# Designing a minibinder for bS18 acetyltransferase

The surface this binder covers is a stretch of β-strands and neighbouring loops on a bacterial enzyme, [ribosomal protein bS18]-alanine N-acetyltransferase. The binder has 65 residues and three helices. All structures and binding outcomes here are computed, and none is measured in an assay.

Target sequence: MAEKPPARIRKFVVGDINKILEIEEQAFPKTPYTKETFLNYANRLPDTFIIVESGKDIIGYIIFDMSGHVHSTAVKTGYRKKGFGKKLFKHALMCVEKKLWLEVRSKNRAAIEFYKRMGMKIISTIPGYYGNDDALILVLNHKK

Starting binder: EEEEEEEEEEEEEEEEFLEYRELIRKLIALIKENEDNPEIRRQIEEIIREIVKKTGFARFAERFR

Predicted starting complex, target first:
């Protein structure tokens, strides 16, 4: 295995669940989604629960809906800044007619930096939304 | 019996949180639709802040996403 295979985008299937949970625990150690939560998303949003993989390695995921709301996204720590998150976001943007939008903890600097690199802009702040932290509302316009 | 009441109370609080979360997400969607109108965005932000404050939403949001 001298070289990683190219990245591929596909829909989540139930067999992916354990690998998704490993990514989730790494990315959100204090507030990981549970297995039940992911399976509920797969049932409700089967066409917009998307995986990026390289060979047999699942590298990241994005869960969104057709209104453009990104519910959750994560990439393995060792694979960040290598274009996997960008592939997930570009896929989601091509699927929706409207803007992508999301909320994020204001103290989650890594995620905010990533979203800004994807071209998202902060349009609102909701003080105290998370209790000890604020929510930032970010939007990415399809047209510009 | 006391333990059963505490479990039932926690389930009811989580159900209320999910209902408030859905309402708040609809309000956030209105913020997005009014991206170019800061005055309307500010008004909606204030409504969300009042809901968060009055319902204890933040207590559950700290533990959930």

Each candidate is made from and compared with the template, the best design so far. Residues belong to the binder unless marked as the target's.

## Lys32 to Glu

Does Lys32 to Glu damage binding?

Prediction: It does; modelled binding suffers. In helix 1, Lys32 rests against target Lys99, Trp101 and Val139. The candidate has no reliable pose, but a carboxylate may suit this largely nonpolar patch poorly.

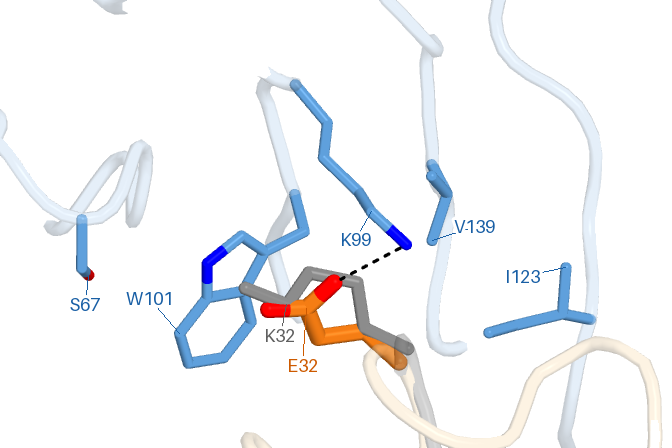
Lys32 to Glu, with the old side chain gray, the new one orange, and target residues including Lys99, Trp101 and Val139 blue. Each close-up shows one of several predicted models, with close polar atoms joined by dashes; the text counts only contacts that most of the models share.

## Val52 to Arg

Can I order Val52 to Arg without losing binding?

Prediction: No, expect a large drop. Val52 in helix 2 touches target Tyr129, and the candidate cannot be placed confidently. A long, charged side chain probably disrupts this hydrophobic contact.

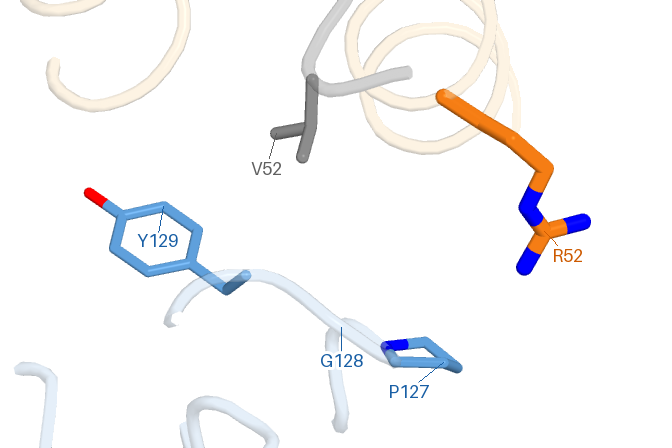
Val52 to Arg, overlaid on the template's pose, near target Pro127, Gly128 and Tyr129.

## Ile28 to Tyr

Does Ile28 to Tyr bind better or worse than the template?

Prediction: Far worse in the model. Ile28 in helix 1 nestles against target Trp101 and Ile137. The new pose is uncertain; a rigid ring may not fit.

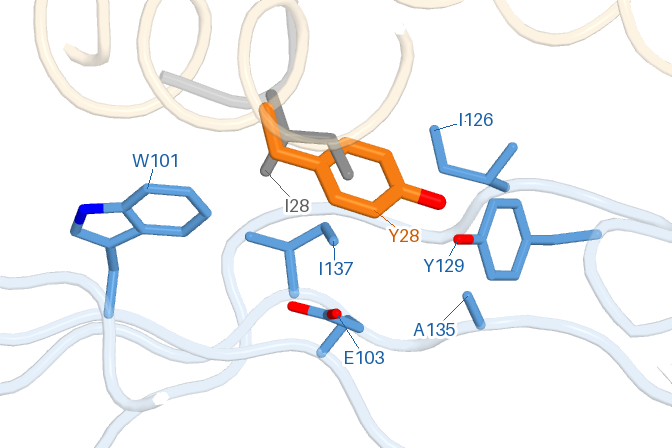
Ile28 to Tyr beside target Trp101 and Ile137.

## Ile48 to His, Ala58 to Leu, Arg65 to Asn

Do these mutations together harm binding?

Prediction: They do; computed binding suffers badly. In the template, Ile48 meets target Ile126, Ala58 skims the target's Gly128–Gly131 loop, and Arg65 forms a salt bridge with target Glu24. No dependable pose emerges, and no single mutation can be blamed.

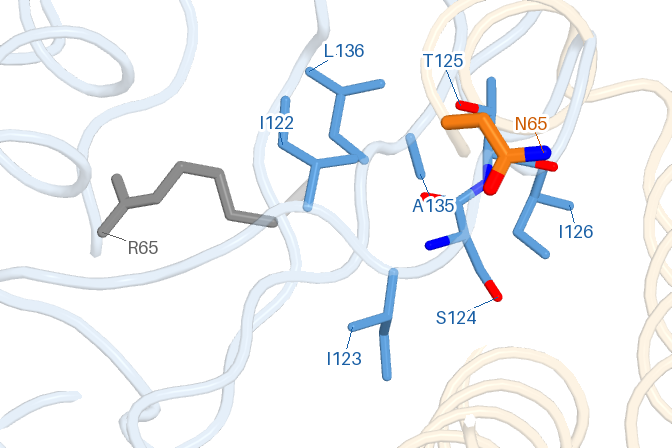
Arg65 to Asn, overlaid on the template's pose, with target Ile123, Ser124 and Ile126.

## Glu22 to Ala

Is Glu22 to Ala safe to order?

Prediction: Yes, binding is expected to improve greatly, and this becomes the template. Neither residue makes steady target contact from this helix 1 position, and Lys32 loses target Val139, so contacts do not explain the gain. Alanine may stabilize the helix.

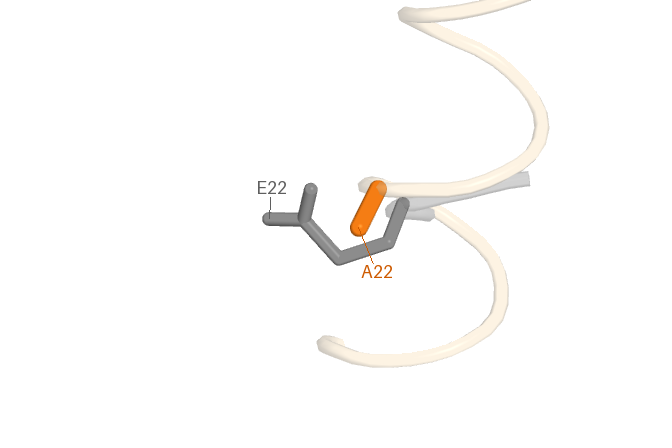
Glu22 to Ala, with no target residue close enough to draw.

## Ala58 to Ile

Is Ala58 to Ile better or worse than the template?

Prediction: Much worse; modelled binding falls sharply. Alanine in helix 3 only grazes the target loop, whereas isoleucine presses on target Gly131. Among other shifts, Val52 loses target Tyr129 and Glu35 its salt bridge to target Lys99. Extra bulk may wedge the surfaces apart.

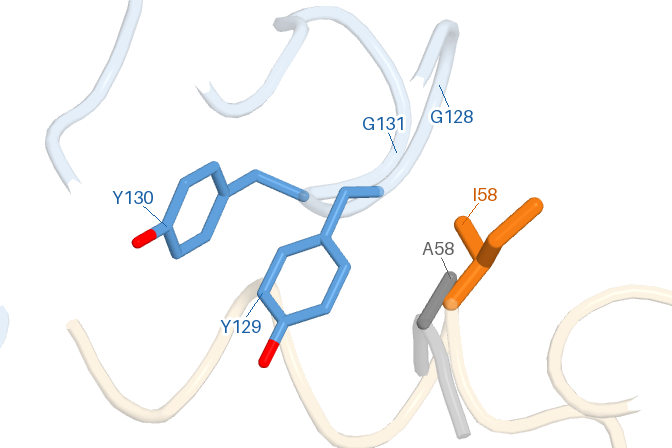
Ala58 to Ile beside target Gly128 through Gly131.

## Val52 to Ala

Does Val52 to Ala weaken binding?

Prediction: It does, in the model. Alanine no longer reaches target Tyr129, and polar links to target Lys99 and Arg105 disappear elsewhere. With the arginine result, this suggests a need for a medium-sized hydrophobic residue.

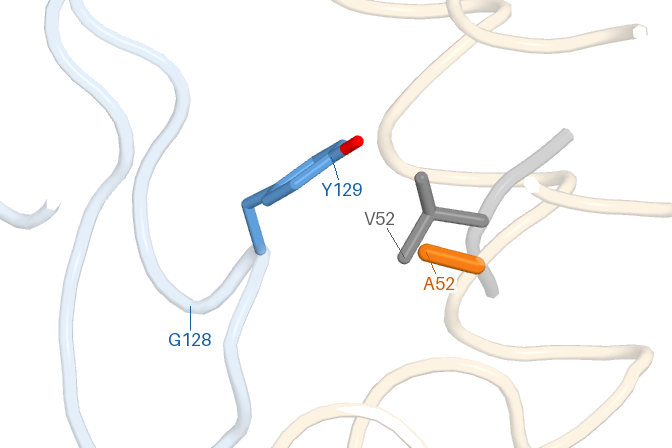
Val52 to Ala near target Gly128 and Tyr129.

## Lys32 to Val

Can I order Lys32 to Val and keep binding?

Prediction: Yes, computed binding improves, and the mutation joins the template. Valine keeps the backbone hydrogen bond to target Lys99 and the packing against target Lys99 and Trp101, while adding target Val139. An uncharged side chain seems to suit this patch better than lysine or glutamate.

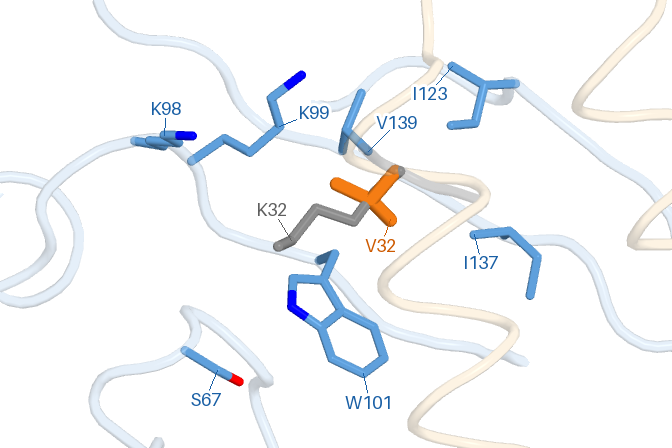
Lys32 to Val among target Lys99, Trp101 and Val139.

## Arg63 to Met

Does Arg63 to Met raise or lower affinity?

Prediction: Neither; predicted affinity is about the same, so the template stays. At this helix 3 position, arginine merely brushes target Arg105 and methionine target Thr31, suggesting that neither contributes much.

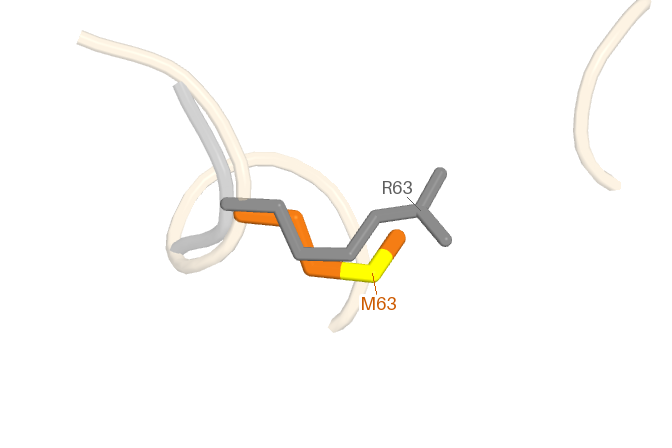
Arg63 to Met, with no target residue near enough to show.

## Arg63 to Pro

Does Arg63 to Pro damage binding?

Prediction: It does; modelled binding declines. Proline grazes target Tyr33, and although nearby residues gain packing, Arg25 loses its salt bridge to target Glu103. Since methionine is tolerated, proline probably acts by distorting the helical backbone.

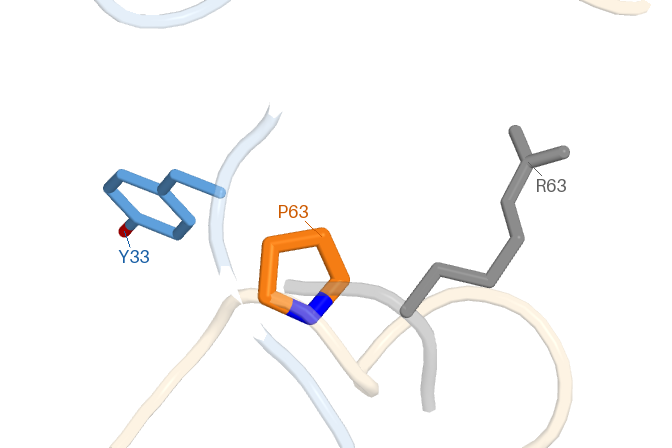
Arg63 to Pro near target Tyr33, with the old binder overlaid on the new pose.

## Ile28 to Tyr, alongside Ala22 and Val32

Can I safely order Ile28 to Tyr on this template?

Prediction: No, expect much weaker binding. Tyrosine keeps target Trp101, reaches target His69 and hydrogen-bonds to target Glu103, but leaves target Ile137. The pose shifts, and Arg25 loses target His69 and Glu103. The ring appears to displace more than it adds.

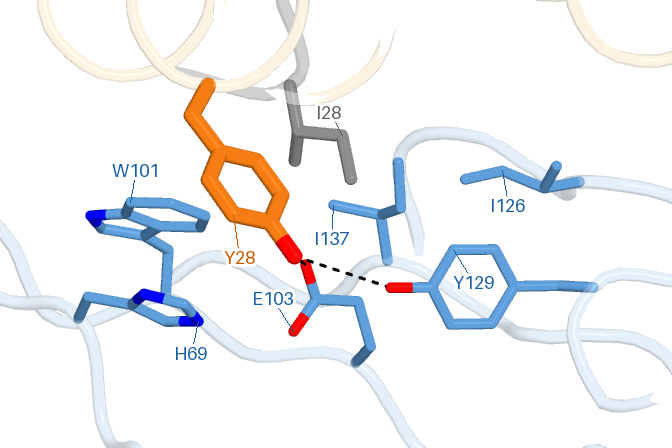
Ile28 to Tyr among target His69, Trp101, Glu103 and Ile137.

## Phe57 to Ser

Does Phe57 to Ser bind better or worse?

Prediction: Worse; computed binding drops. Phe57 in helix 3 lies against target Tyr129, while serine hardly reaches that loop. Ile28 and Phe64 pick up contact with the tyrosine, apparently without making up for the missing ring.

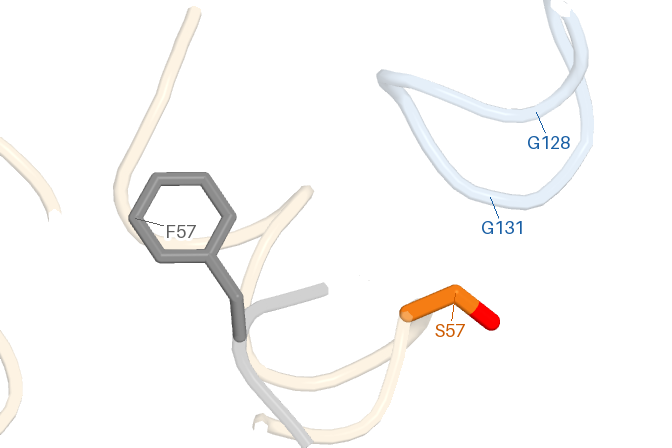
Phe57 to Ser near target Gly128 and Gly131, with the old binder overlaid on the new pose.

## Ile31 to Met

Does Ile31 to Met hurt binding?

Prediction: It doesn't; predicted binding is stable, and the template is unchanged. Both residues reach from helix 1 to target Ile123. Methionine adds target Ser124 while Ile24 loses target Tyr129, perhaps an even trade.

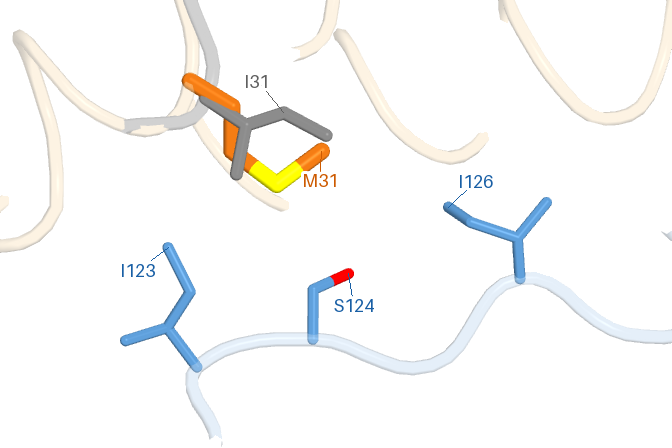
Ile31 to Met beside target Ile123, Ser124 and Ile126.

## Arg41 to Asn

Can I order Arg41 to Asn without worry?

Prediction: No, binding is expected to drop. Arg41 in helix 2 hydrogen-bonds to the backbone of target Ile123. Asparagine makes no lasting contact, probably because it is too short.

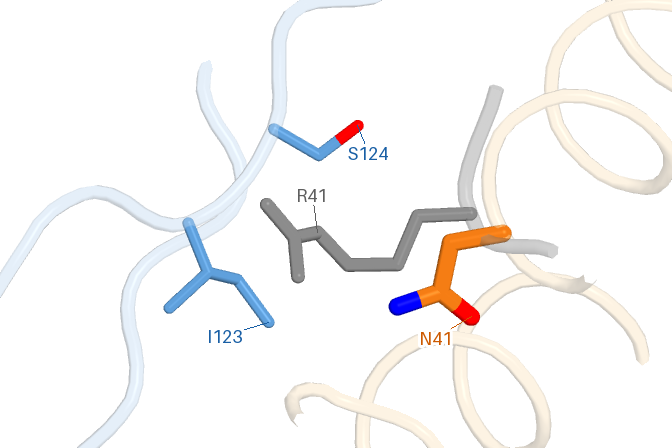
Arg41 to Asn near target Ile123 and Ser124.

## Glu45 to Asn

Is Glu45 to Asn a gain or a loss?

Prediction: Neither; modelled binding is similar, and Glu45 stays in helix 2. Asparagine stops packing against target Ser124 but keeps the hydrogen bond, adding another to the backbone of target Thr125. Hydrogen bonding may matter more here than charge.

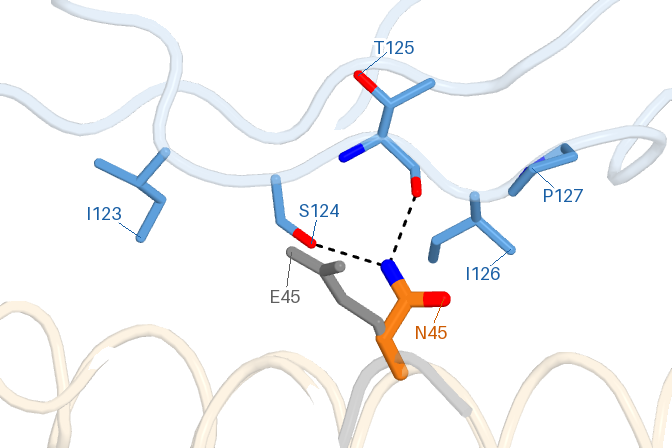
Glu45 to Asn beside target Ser124 and Thr125.

## Glu62 to Arg

Does Glu62 to Arg impair binding?

Prediction: It doesn't; computed binding holds, and the template stands. This helix 3 position loses packing against target Tyr130 and Gly131 but keeps its hydrogen bond to target Arg105. That bond uses the binder's backbone, which may explain why charge reversal is tolerated.

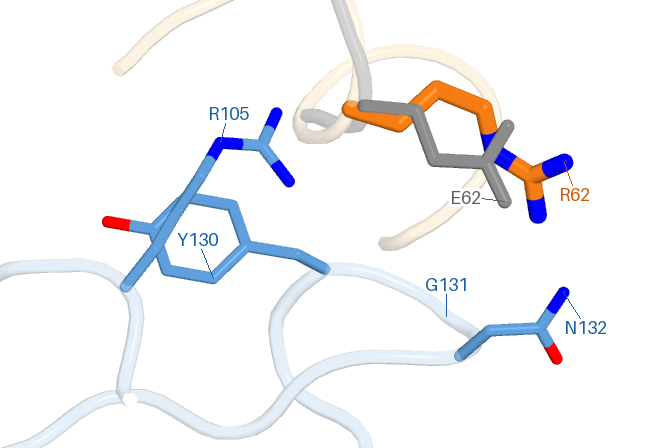
Glu62 to Arg near target Arg105, Tyr130 and Gly131.

## Arg25 to Leu, Arg49 to Gly, Arg65 to Ala

Can I order this combination without losing binding?

Prediction: Yes, expect it to hold steady, though the mutations are not carried forward. Leu25 trades the salt bridge to target Glu103 for contact with target Trp101, and Gly49 gives up target Pro127. Ala65 touches target Arg105, abandoning arginine's network with target Glu24, Phe28, Thr31, Tyr33 and Ser72. New packing, including Ala58 and Ala61 against the target's loop tyrosines, may offset the losses.

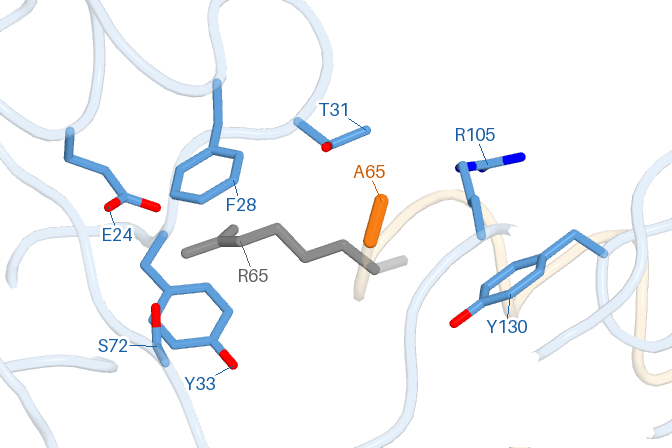
Arg65 to Ala with target Glu24, Phe28, Tyr33 and Arg105.

## Ile28 to Met, Arg49 to Gln, Phe64 to Leu

Does this candidate bind better or worse than the template?

Prediction: Better; modelled binding improves, and all three mutations are kept. Met28 retains target Trp101 and Ile137 and adds target Glu103 and Tyr129. Gln49 still touches target Pro127, while Leu64 keeps its backbone bond to target Arg105 and gains target Tyr130. Flexible methionine may fit where tyrosine cannot, but no mutation can be credited alone.

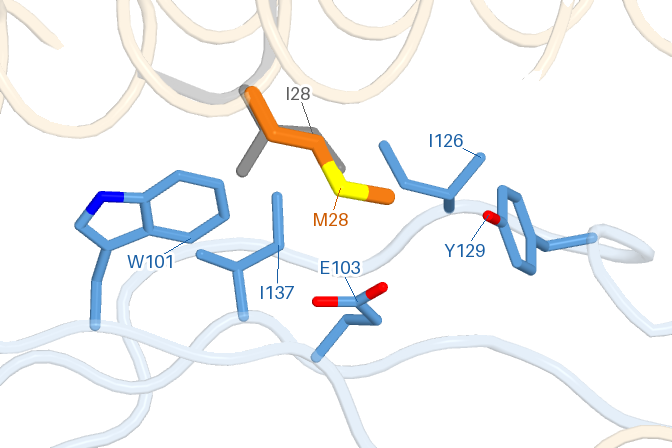
Ile28 to Met among target Trp101, Glu103, Tyr129 and Ile137.

## Phe57 to Arg

Does Phe57 to Arg damage binding?

Prediction: It does; predicted binding suffers severely. The ring that meets target Tyr129 is gone, and no trustworthy pose remains. As with serine, a polar residue seems a poor substitute.

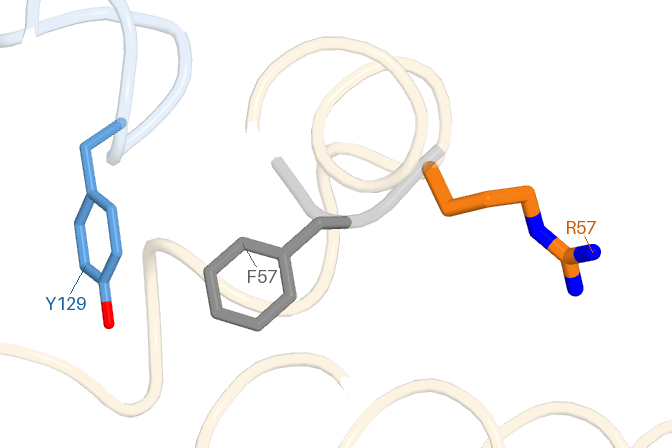
Phe57 to Arg, overlaid on the template's pose, beside target Tyr129.

## The resulting design

The best design carries Glu22 to Ala, Ile28 to Met, Lys32 to Val, Arg49 to Gln and Phe64 to Leu. It is predicted to bind far better than the starting binder, with a confidently modelled interface.

Final binder: EEEEEEEEEEEEEEEEFLEYRALIRKLMALIVENEDNPEIRRQIEEIIQEIVKKTGFARFAERLR

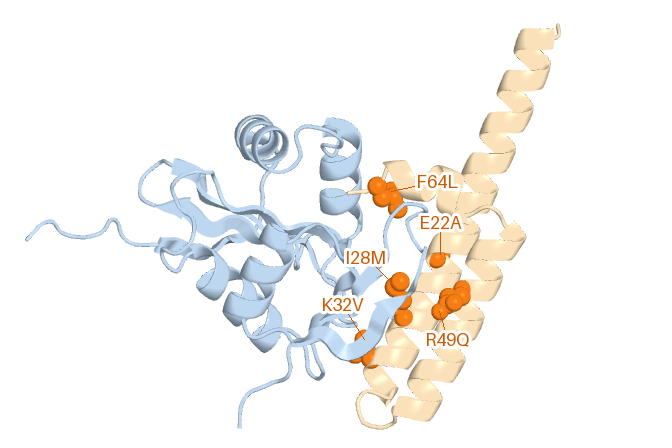
The final complex, with the target pale blue, the binder pale orange and mutated side chains as orange spheres.

## What this target wants

The predictions favor hydrophobic contact in two areas. On the strands around target Trp101, Ile137 and Val139, they favor methionine or isoleucine at binder position 28 and valine at 32. Against target Tyr129, they favor Val52 and Phe57, with a small residue at 58.

Around these areas, they favor a long hydrogen-bond donor at 41 and a hydrogen-bonding side chain at 45. Away from the interface, alanine is strongly preferred to glutamate at 22. Positions 31, 62 and 63 tolerate some change, and even the well-connected Arg65 is replaceable in one combination.

The predictions argue against tyrosine at 28, charge at 32, a shorter side chain at 41, alanine or arginine at 52, polar residues at 57, bulk at 58 and proline at 63.